Target: plasmid stabilization system protein from the PVC group: MARQVRWVSEAIDDLDAIAAYISRDSPTHAAAVVSRMIAAAAELALFPLSCRRVPEWDDDAVRQRIVYSYRLIFRIKGDVIEILAVIHGARMLPDDTRDRG

Starting nanobody (VHH), numbered sequentially along the chain: QVQLVESGGGLVQPGGSLRLSCAASGFTGIIIEMGWYRQAPGKQRELVARFLLRTVPFYADSVKGRFTISGDNAKNTVYLQMNSLKPEDTAVYYCNADILDPDSGGGIEDYWGQGTQVTVSS

Modelled complex:
Amino acid sequence: MARQVRWVSEAIDDLDAIAAYISRDSPTHAAAVVSRMIAAAAELALFPLSCRRVPEWDDDAVRQRIVYSYRLIFRIKGDVIEILAVIHGARMLPDDTRDRG
Amino acid sequence: QVQLVESGGGLVQPGGSLRLSCAASGFTGIIIEMGWYRQAPGKQRELVARFLLRTVPFYADSVKGRFTISGDNAKNTVYLQMNSLKPEDTAVYYCNADILDPDSGGGIEDYWGQGTQVTVSS
Repeated sequence: MARQVRWVSEAIDDLDAIAAYISRDSPTHAAAVVSRMIAAAAELALFPLSCRRVPEWDDDAVRQRIVYSYRLIFRIKGDVIEILAVIHGARMLPDDTRDRG
Repeated sequence: QVQLVESGGGLVQPGGSLRLSCAASGFTGIIIEMGWYRQAPGKQRELVARFLLRTVPFYADSVKGRFTISGDNAKNTVYLQMNSLKPEDTAVYYCNADILDPDSGGGIEDYWGQGTQVTVSS
């Protein structure tokens, strides 16, 4: 049974802000980063447990994947992979990330 | 069924203006890119303007400074304000959207409108 990958609206807001930032130098690169991020999220349907847990939390269901310099943060809920956030790798997760979804 | 419905095309004199709109409906996913392509007789379809997500616009060099893309996220609608129109802008204008379908395992599907004719002629 294939898992569904669902982006919460706040994670799309994160991605939109990243694209806006990159596009100041290169709109083409911004599009490539968005495309890669979406593909990376879709790949999580296959082996989501192979990704490490987020270091900020003690929660086996919340994991991350590094994509370029960004952390793709997701939660495993049965057959659904929820994309919770996309943040720069040097940043700490916002306190409200756990409440997303 | 996903539908993209264009409106606002027509006949206009050189130097005039038109505003195209495209409304997307019939889906539950997220619009990743949405915008406008055009095709003149005997030519290949070319990008005019499109949004990446909600804030990053792209324009073809030939329309920069004359055309402006804008959006209304609540209505899943994009607009193309076309100013200082030239005969070279004559074409069928097609709305296009890449939509992330939550039920397809995170896949993106590509949709096209039926097109609206823009004619710039004295």

All structures and binding effects here are predictions from computer-modelled interfaces, not measurements.

In the binder's CDR2, Leu53 packs against target Leu15, Asp16 and Val34, Arg54 forms a salt bridge with target Asp13, and Phe58 rests on target Pro27. Is Leu53Gly/Arg54Gln/Phe58Gln expected to keep, gain or lose binding?

Result: Likely to lose binding, by a wide margin. The variant cannot be placed reliably on the target, plausibly because hydrophobic packing and a charge pair go together. The starting design remains the baseline.

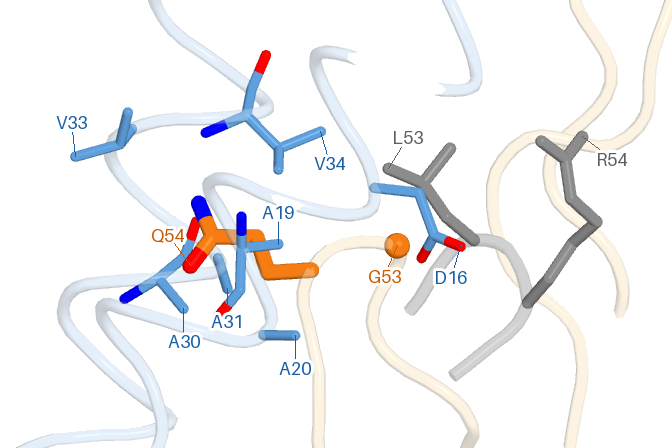
Leu53Gly/Arg54Gln is overlaid on the baseline pose near target Asp16 and Val34, with old side chains gray, new ones orange and target residues blue. Each close-up shows one of several predicted models, with close polar atoms joined by dashes; the text follows the consensus of the predictions, so the two can differ.

Binder Ile30 contacts target Ile12, while binder Pro102 grazes target Gln4 and Val5. Does Ile30Asn/Leu53Arg/Pro102Leu, which also replaces the leucine on target Leu15 and Val34, leave the target more firmly bound than the baseline does?

Result: No, far less firmly, the prediction says. No convincing complex emerges. A charged arginine probably suits that largely nonpolar patch poorly, though the other edits may contribute.

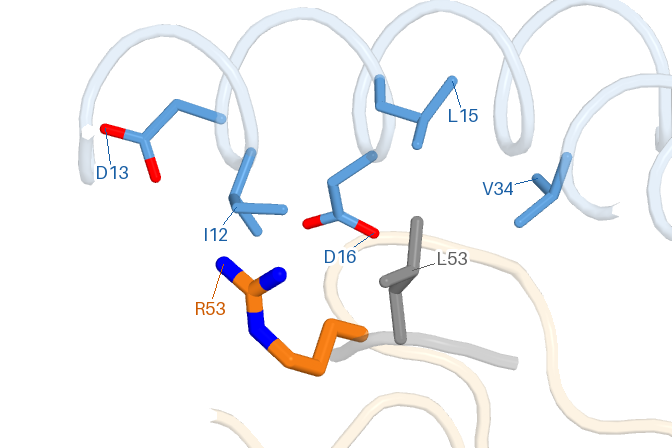
Leu53Arg is overlaid on the baseline pose beside target Leu15, Asp16 and Val34.

Binder Thr55 hydrogen-bonds to target Asp16 through both backbone and side chain, and binder Leu100 and Ile108 touch target Trp7 and Ile38, respectively. Does Thr55Pro/Leu100Ile/Ile108Phe impair binding?

Result: Yes, predicted binding is severely impaired, and the binding mode becomes uncertain. Proline has neither a backbone NH nor a hydroxyl to offer the aspartate, which may explain part of the loss.

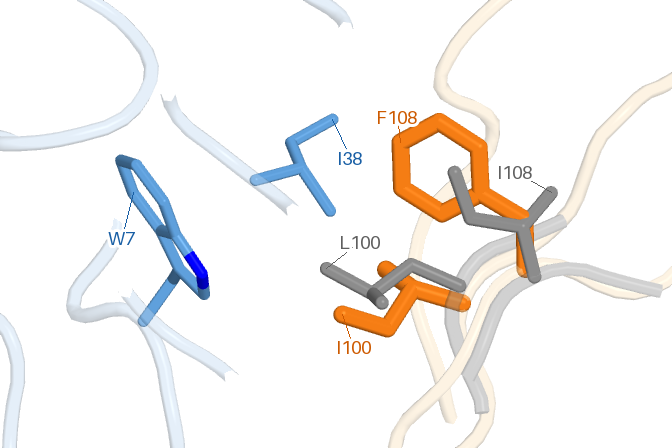
Leu100Ile/Ile108Phe is overlaid on the baseline pose with target Trp7 and Ile38.

Binder Ile30 lies against target Ile12, while Pro102 and Gly105 in CDR3 only skim the area around target Val5. Up, down, or flat: binding after Ile30Gly/Pro102Met/Gly105Ala?

Result: Sharply down in the prediction, with no dependable placement. Glycine leaves no side chain to cover target Ile12, and the other edits could disturb the shape of CDR3.

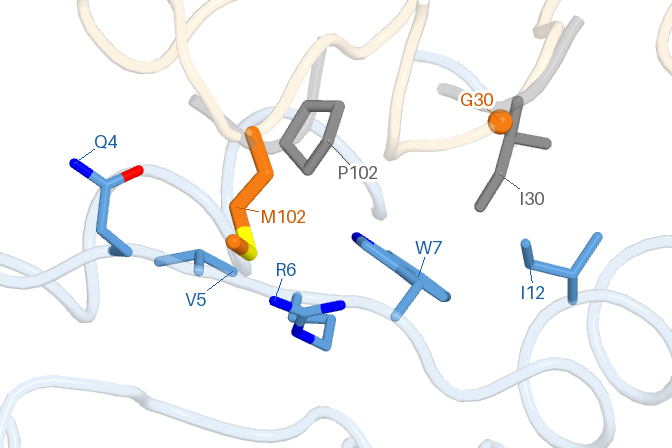
Ile30Gly/Pro102Met is shown with target Gln4, Val5, Arg6, Trp7 and Ile12.

Binder Ile30 and Ile108 meet target Ile12 and Ile38, respectively, and binder Ser104 has no steady partner. Does Ile30Tyr/Ser104Gly/Ile108Leu send binding up, send it down, or leave it flat?

Result: Predicted binding goes up, and this variant becomes the baseline. Tyr30 packs against target Trp7, Ser9 and Ile12 and hydrogen-bonds to the backbone of Trp7 and Ser9. Gly104 brushes target Gln4, Leu108 stays on target Ile38, and Arg54 gains packing on target Asp16. Tyrosine's broad ring and polar tip offer a likely explanation, although its effect is not isolated.

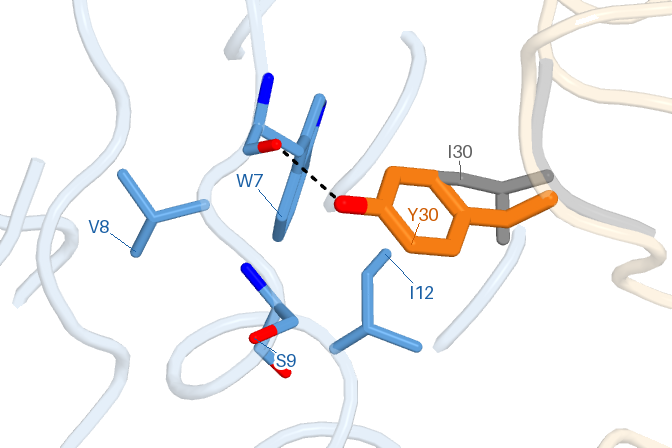
Ile30Tyr is shown with target Trp7, Val8, Ser9 and Ile12.

Binder Arg54 forms salt bridges with target Asp13 and Asp16, Thr55 hydrogen-bonds to that same Asp16, and Gly105 grazes target Val5 and Ala42. Should Arg54Lys/Thr55Ser/Gly105Thr keep, gain or lose binding?

Result: Likely to gain binding, so all three edits are carried forward. Lys54 keeps the Asp13 bridge and still contacts Asp16. Ser55 bonds to Asp16 through its backbone as well as its hydroxyl and packs against target Ala20. Thr105 lightly touches target Gln4, and Leu108 leaves target Ile38. A better-seated CDR2 may outweigh the contacts given up.

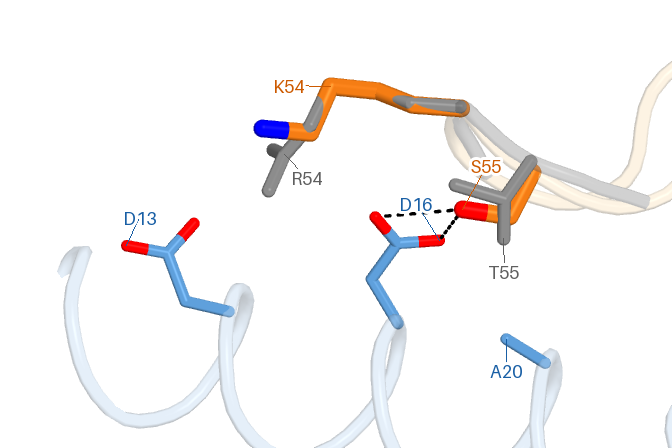
Arg54Lys/Thr55Ser is shown with target Asp13, Asp16 and Ala20.

Binder Leu53 sits on target Leu15, Asp16 and Val34, Phe58 covers target Pro27, and Gly104 just reaches target Gln4. Is the target held more firmly after Leu53Ala/Phe58Glu/Gly104Lys?

Result: No, much less firmly in the model, which finds no trustworthy arrangement. Alanine is probably too short to replace leucine, and glutamate is a poor substitute for an aromatic face against proline.

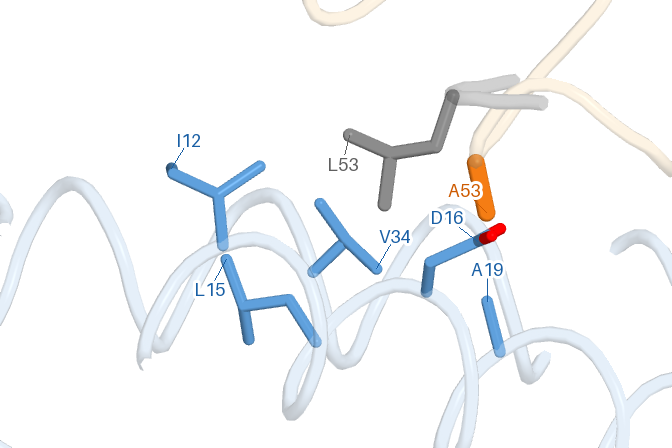
Leu53Ala is overlaid on the baseline pose near target Leu15, Asp16 and Val34.

Binder Tyr30 engages target Trp7, Ser9 and Ile12; Leu52 covers target Ala30, Ala31 and Val34; Val56 meets target Ala19, Ser23 and Pro27; and Leu108 has no lasting contact. Does Tyr30Ser/Leu52Ser/Val56Ile/Leu108Gly impair binding?

Result: Yes, computed binding is greatly impaired, and no clear pose is found. The small, polar serines presumably give up too much packing at separate parts of the interface.

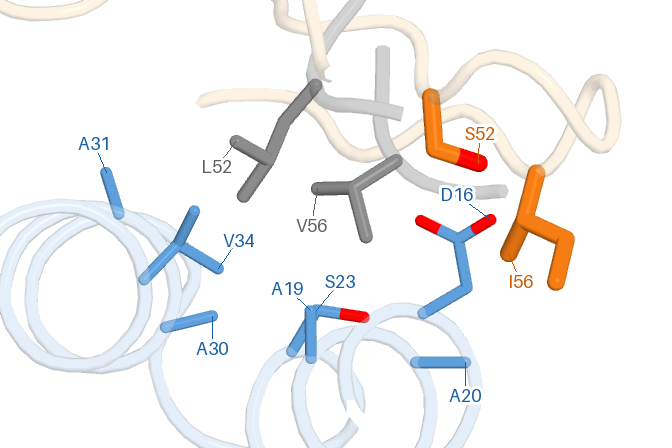
Leu52Ser/Val56Ile is shown with target Ala19, Ser23, Ala30, Ala31 and Val34.

Binder Leu53 and Val56 lie along the target helix bearing Leu15 and Ala19, while binder Leu108 remains unengaged. Up, down, or flat: binding after Leu53Gln/Val56Ile/Leu108Ile?

Result: Far down, as predicted, with the binder's position unresolved. The starting design accommodates Ile108, so suspicion falls on the polar amide at 53 or the extra bulk at 56.

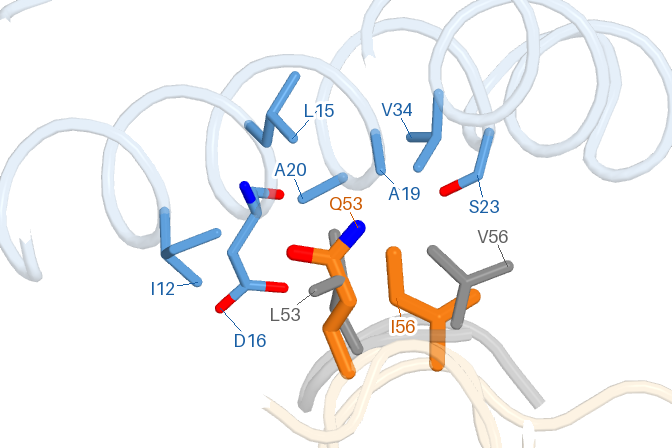
Leu53Gln/Val56Ile is overlaid on the baseline pose beside target Leu15, Ala19, Ser23 and Val34.

Binder Lys54 pairs with target Asp13, Ser55 contacts target Asp16 and Ala20, and Gly104 skims target Gln4. How does Lys54Arg/Ser55Thr/Gly104Ser affect binding: up, down, or flat?

Result: Down in the prediction. Arg54 regains its salt bridge to target Asp16 and Leu108 returns to target Ile38. However, Thr55 lacks serine's backbone bond and Ala20 packing, and Ser104 has no stable contact. This suggests that the fit of the loops matters more than an added charge pair.

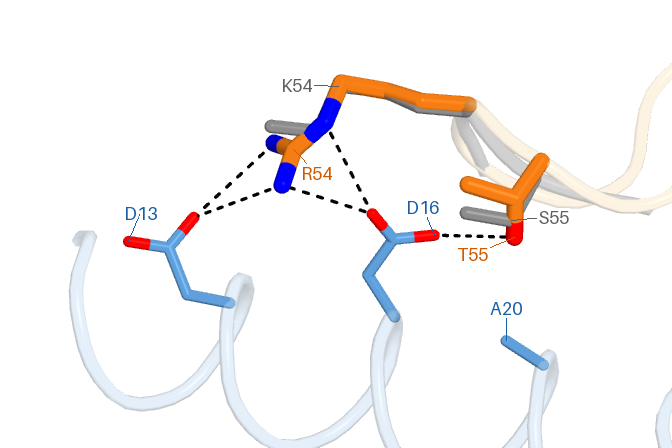
Lys54Arg/Ser55Thr is shown with target Asp13, Asp16 and Ala20.

Binder Tyr30 and Leu100 both touch target Trp7, while Leu52 and Val56 cover the patches around target Ala31 and Ser23. Is Tyr30Met/Leu52Met/Val56Met/Leu100Val expected to keep, gain or lose binding?

Result: Likely to lose binding heavily. Without a reliable complex the cause is uncertain, but hydrophobicity alone seems insufficient: methionine is flexible and lacks tyrosine's hydroxyl, and valine has less reach than leucine.

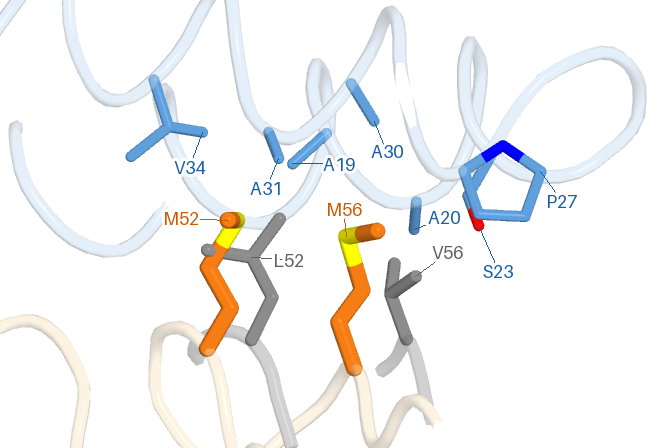
Leu52Met/Val56Met is shown with target Ala19, Ser23, Pro27, Ala31 and Val34.

Binder Leu52 rests on target Ala30, Ala31 and Val34, and Lys54 bonds to target Asp13 and Asp16. In CDR3, Asp101 grazes target Arg6 and Gly106 has no regular partner. Does Leu52Glu/Lys54Pro/Asp101Glu/Gly106Arg hold the target more firmly?

Result: No, far less firmly by prediction, with no settled pose. Glutamate would put charge on a nonpolar patch, and proline would remove both the positive charge and the backbone NH facing the target's aspartates.

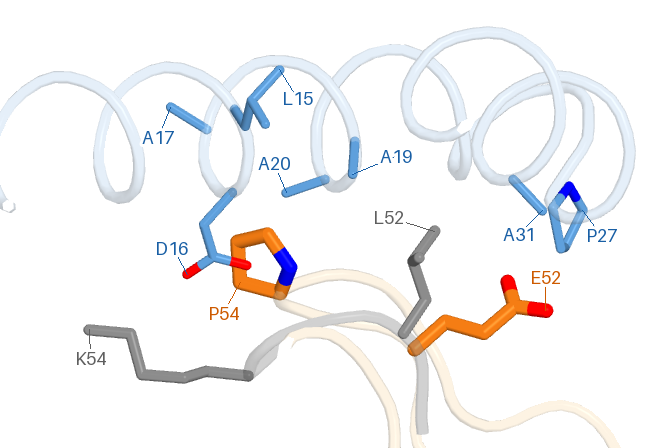
Leu52Glu/Lys54Pro is overlaid on the baseline pose near target Asp16, Pro27 and Ala31.

Binder Leu53 contacts target Leu15, Asp16 and Val34, Leu100 leans on target Trp7, and Gly104 brushes target Gln4. Does Leu53Val/Leu100Phe/Gly104Asn impair binding?

Result: Yes, modelled binding is badly impaired. Val53 keeps the same partners, but Phe100 trades Trp7 for target Ile38 and Ala42, and Asn104 makes no steady contact. Tyr30 loses target Ser9, Val56 shifts from target Ser23 to Ala20, and Asp103 gains a hydrogen bond to target Gln4. Disruption around Trp7 and Ser9 may outweigh the new contacts.

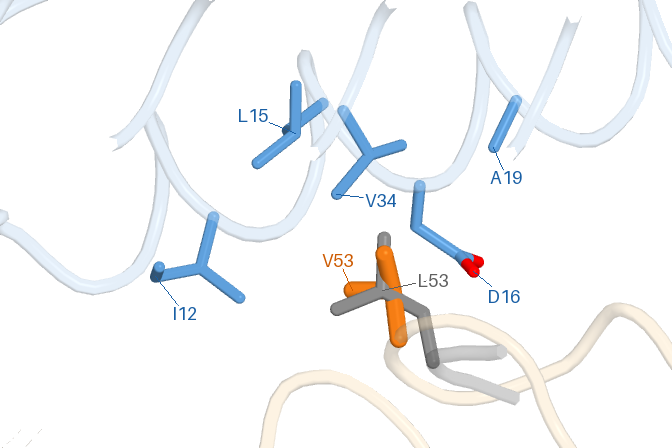
Leu53Val is shown with target Leu15, Asp16 and Val34.

Binder Leu52 and Leu53 share target Val34, and Phe58 lies on target Pro27. Up, down, or flat: binding after Leu52Phe/Leu53Tyr/Phe58Met?

Result: Steeply down in the model, which cannot place the binder with confidence. Neighbouring aromatic rings may be too bulky where the leucines fit, and losing the ring at 58 could add to the cost.

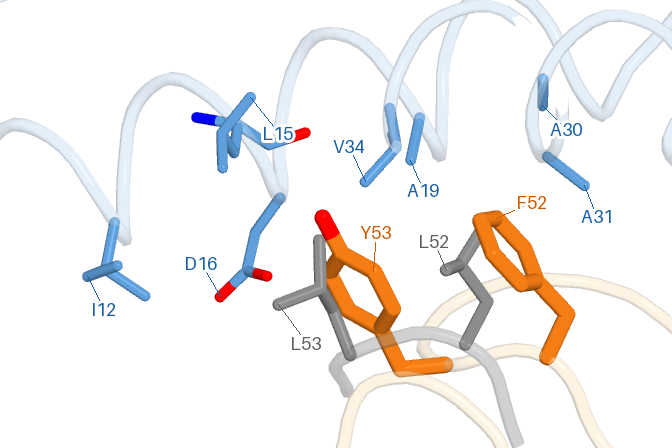
Leu52Phe/Leu53Tyr is shown with target Leu15, Ala30, Ala31 and Val34.

Binder Tyr30 spans target Trp7, Ser9 and Ile12, Ser55 engages target Asp16 and Ala20, and Phe58 meets target Pro27. Is binding up, down, or flat with Tyr30Ile/Ser55Thr/Phe58Ile?

Result: Predicted binding is down. Ile30 reaches only Ile12, and Thr55 retains only the side-chain bond to Asp16. Ile58 still covers Pro27 and the Gly104 backbone gains a bond to target Gln4, so the losses at 30 and 55 are the likelier causes.

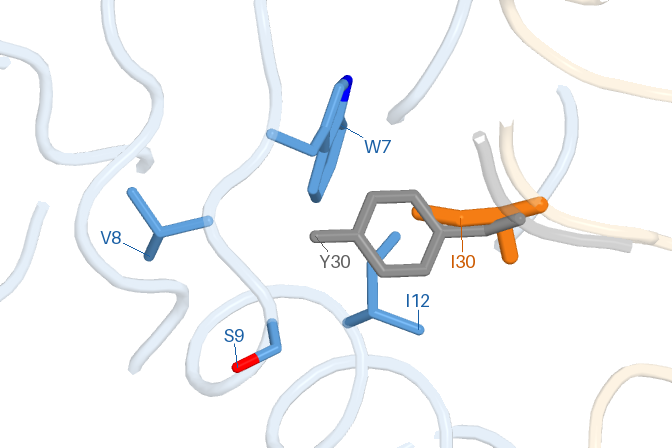
Tyr30Ile is shown with target Trp7, Val8, Ser9 and Ile12.

Binder Pro57, Pro102 and Asp103 have no consistent target contact, and Asp101 barely reaches target Arg6. Should Pro57Ile/Asp101Pro/Pro102Tyr/Asp103Asn keep, gain or lose binding?

Result: Likely to gain binding, and all four edits enter the baseline. Tyr102 packs against target Arg6, and Asn103 hydrogen-bonds to it. Gly104 forms a backbone-to-backbone hydrogen bond with target Val5, and Leu108 regains target Ile38. CDR3 appears to settle along the target's strand. Ile57 and Pro101 make no steady contact, so any contribution from them is probably indirect.

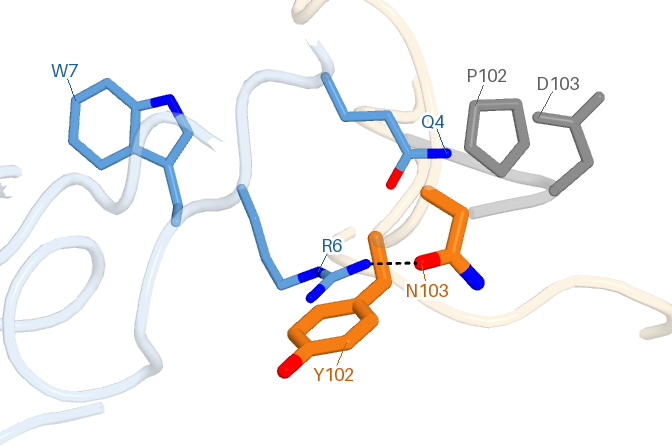
Pro102Tyr/Asp103Asn is shown with target Gln4, Arg6 and Trp7, with the previous binder overlaid on the new pose.

Binder Leu100 touches target Trp7, Gly104 bonds to the backbone of target Val5, and Gly107 skims target Ala42. Does Leu100Lys/Gly104Ala/Gly107Ser leave the target more firmly bound?

Result: No, it is expected to be bound much less firmly. Lys100 moves to target Ile38, Ala104 loses the backbone bond and only grazes target Ala42, and Ser107 has no stable partner. Tyr30 also loses target Ser9, and Ser55 loses target Ala20. The fit may depend on leucine at 100, on glycine's backbone freedom at 104, or on both.

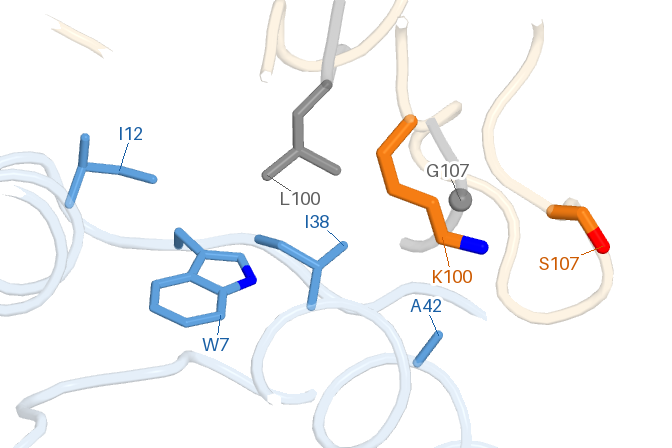
Leu100Lys/Gly107Ser is shown with target Trp7, Ile12, Ile38 and Ala42.

Binder Ser55 contacts target Asp16 and Ala20, Tyr102 lies against target Arg6, and Gly106 brushes target Val5, Ile38 and Ala42. Does Ser55Arg/Tyr102Glu/Gly106Ile impair binding?

Result: No, predicted binding is about the same, and the baseline stays. Arg55 forms a salt bridge with Asp16 while keeping the backbone bond and Ala20 packing. Glu102 pairs with Arg6, and Ile106 has no lasting contact. Asn103 swaps its Arg6 bond for packing on target Gln4, Thr105 bonds to the backbone of target Val5, and Leu100 adds target Ile38. The new interactions may simply offset those they replace.

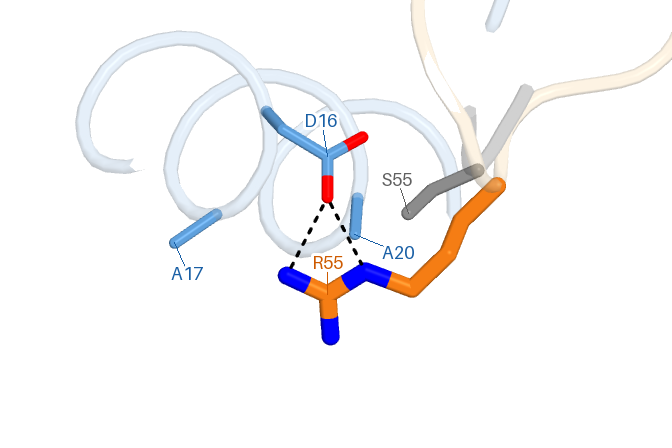
Ser55Arg is shown with target Asp16, Ala17 and Ala20.

The best design overall carries Ile30Tyr/Arg54Lys/Thr55Ser/Pro57Ile/Asp101Pro/Pro102Tyr/Asp103Asn/Ser104Gly/Gly105Thr/Ile108Leu. Its interface is modelled with confidence, and it is predicted to bind far better than the start.

Final sequence: QVQLVESGGGLVQPGGSLRLSCAASGFTGYIIEMGWYRQAPGKQRELVARFLLKSVIFYADSVKGRFTISGDNAKNTVYLQMNSLKPEDTAVYYCNADILPYNGTGGLEDYWGQGTQVTVSS

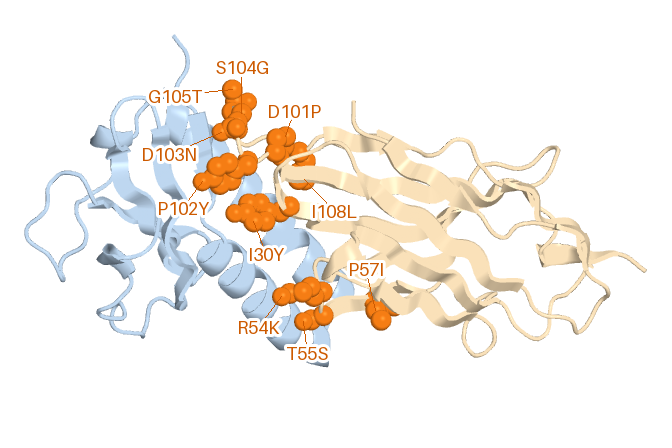
The whole final complex shows the target in pale blue and the binder in pale orange, with side chains that differ from the start as orange spheres.

What does this target want from a binder? Because the edits come in groups, each preference is an inference. Against the target's helices, the predictions favor nonpolar side chains of matching size: binder Leu52 and Leu53 around target Val34, Val56 and Phe58 by target Pro27, and Ile32 and Leu108 on target Ile38. At binder positions 54 and 55 they favor backbone hydrogen bonds to target Asp16, with Ser55, or possibly arginine, also reaching target Ala20. Salt bridges seem less decisive, and the one from Lys54 to target Asp13 is not a steady feature of the final model.

Along the target's strand, the predictions favor binder Tyr30 for combined packing and hydrogen bonding, Leu100 on target Trp7, Gly104 against the backbone of target Val5, and partners for target Arg6 such as Tyr102 and Asn103. They disfavor shrinking, enlarging or adding polarity to the leucines at 52 and 53, placing proline at 54 or 55, and replacing Tyr30, Leu100 or Gly104.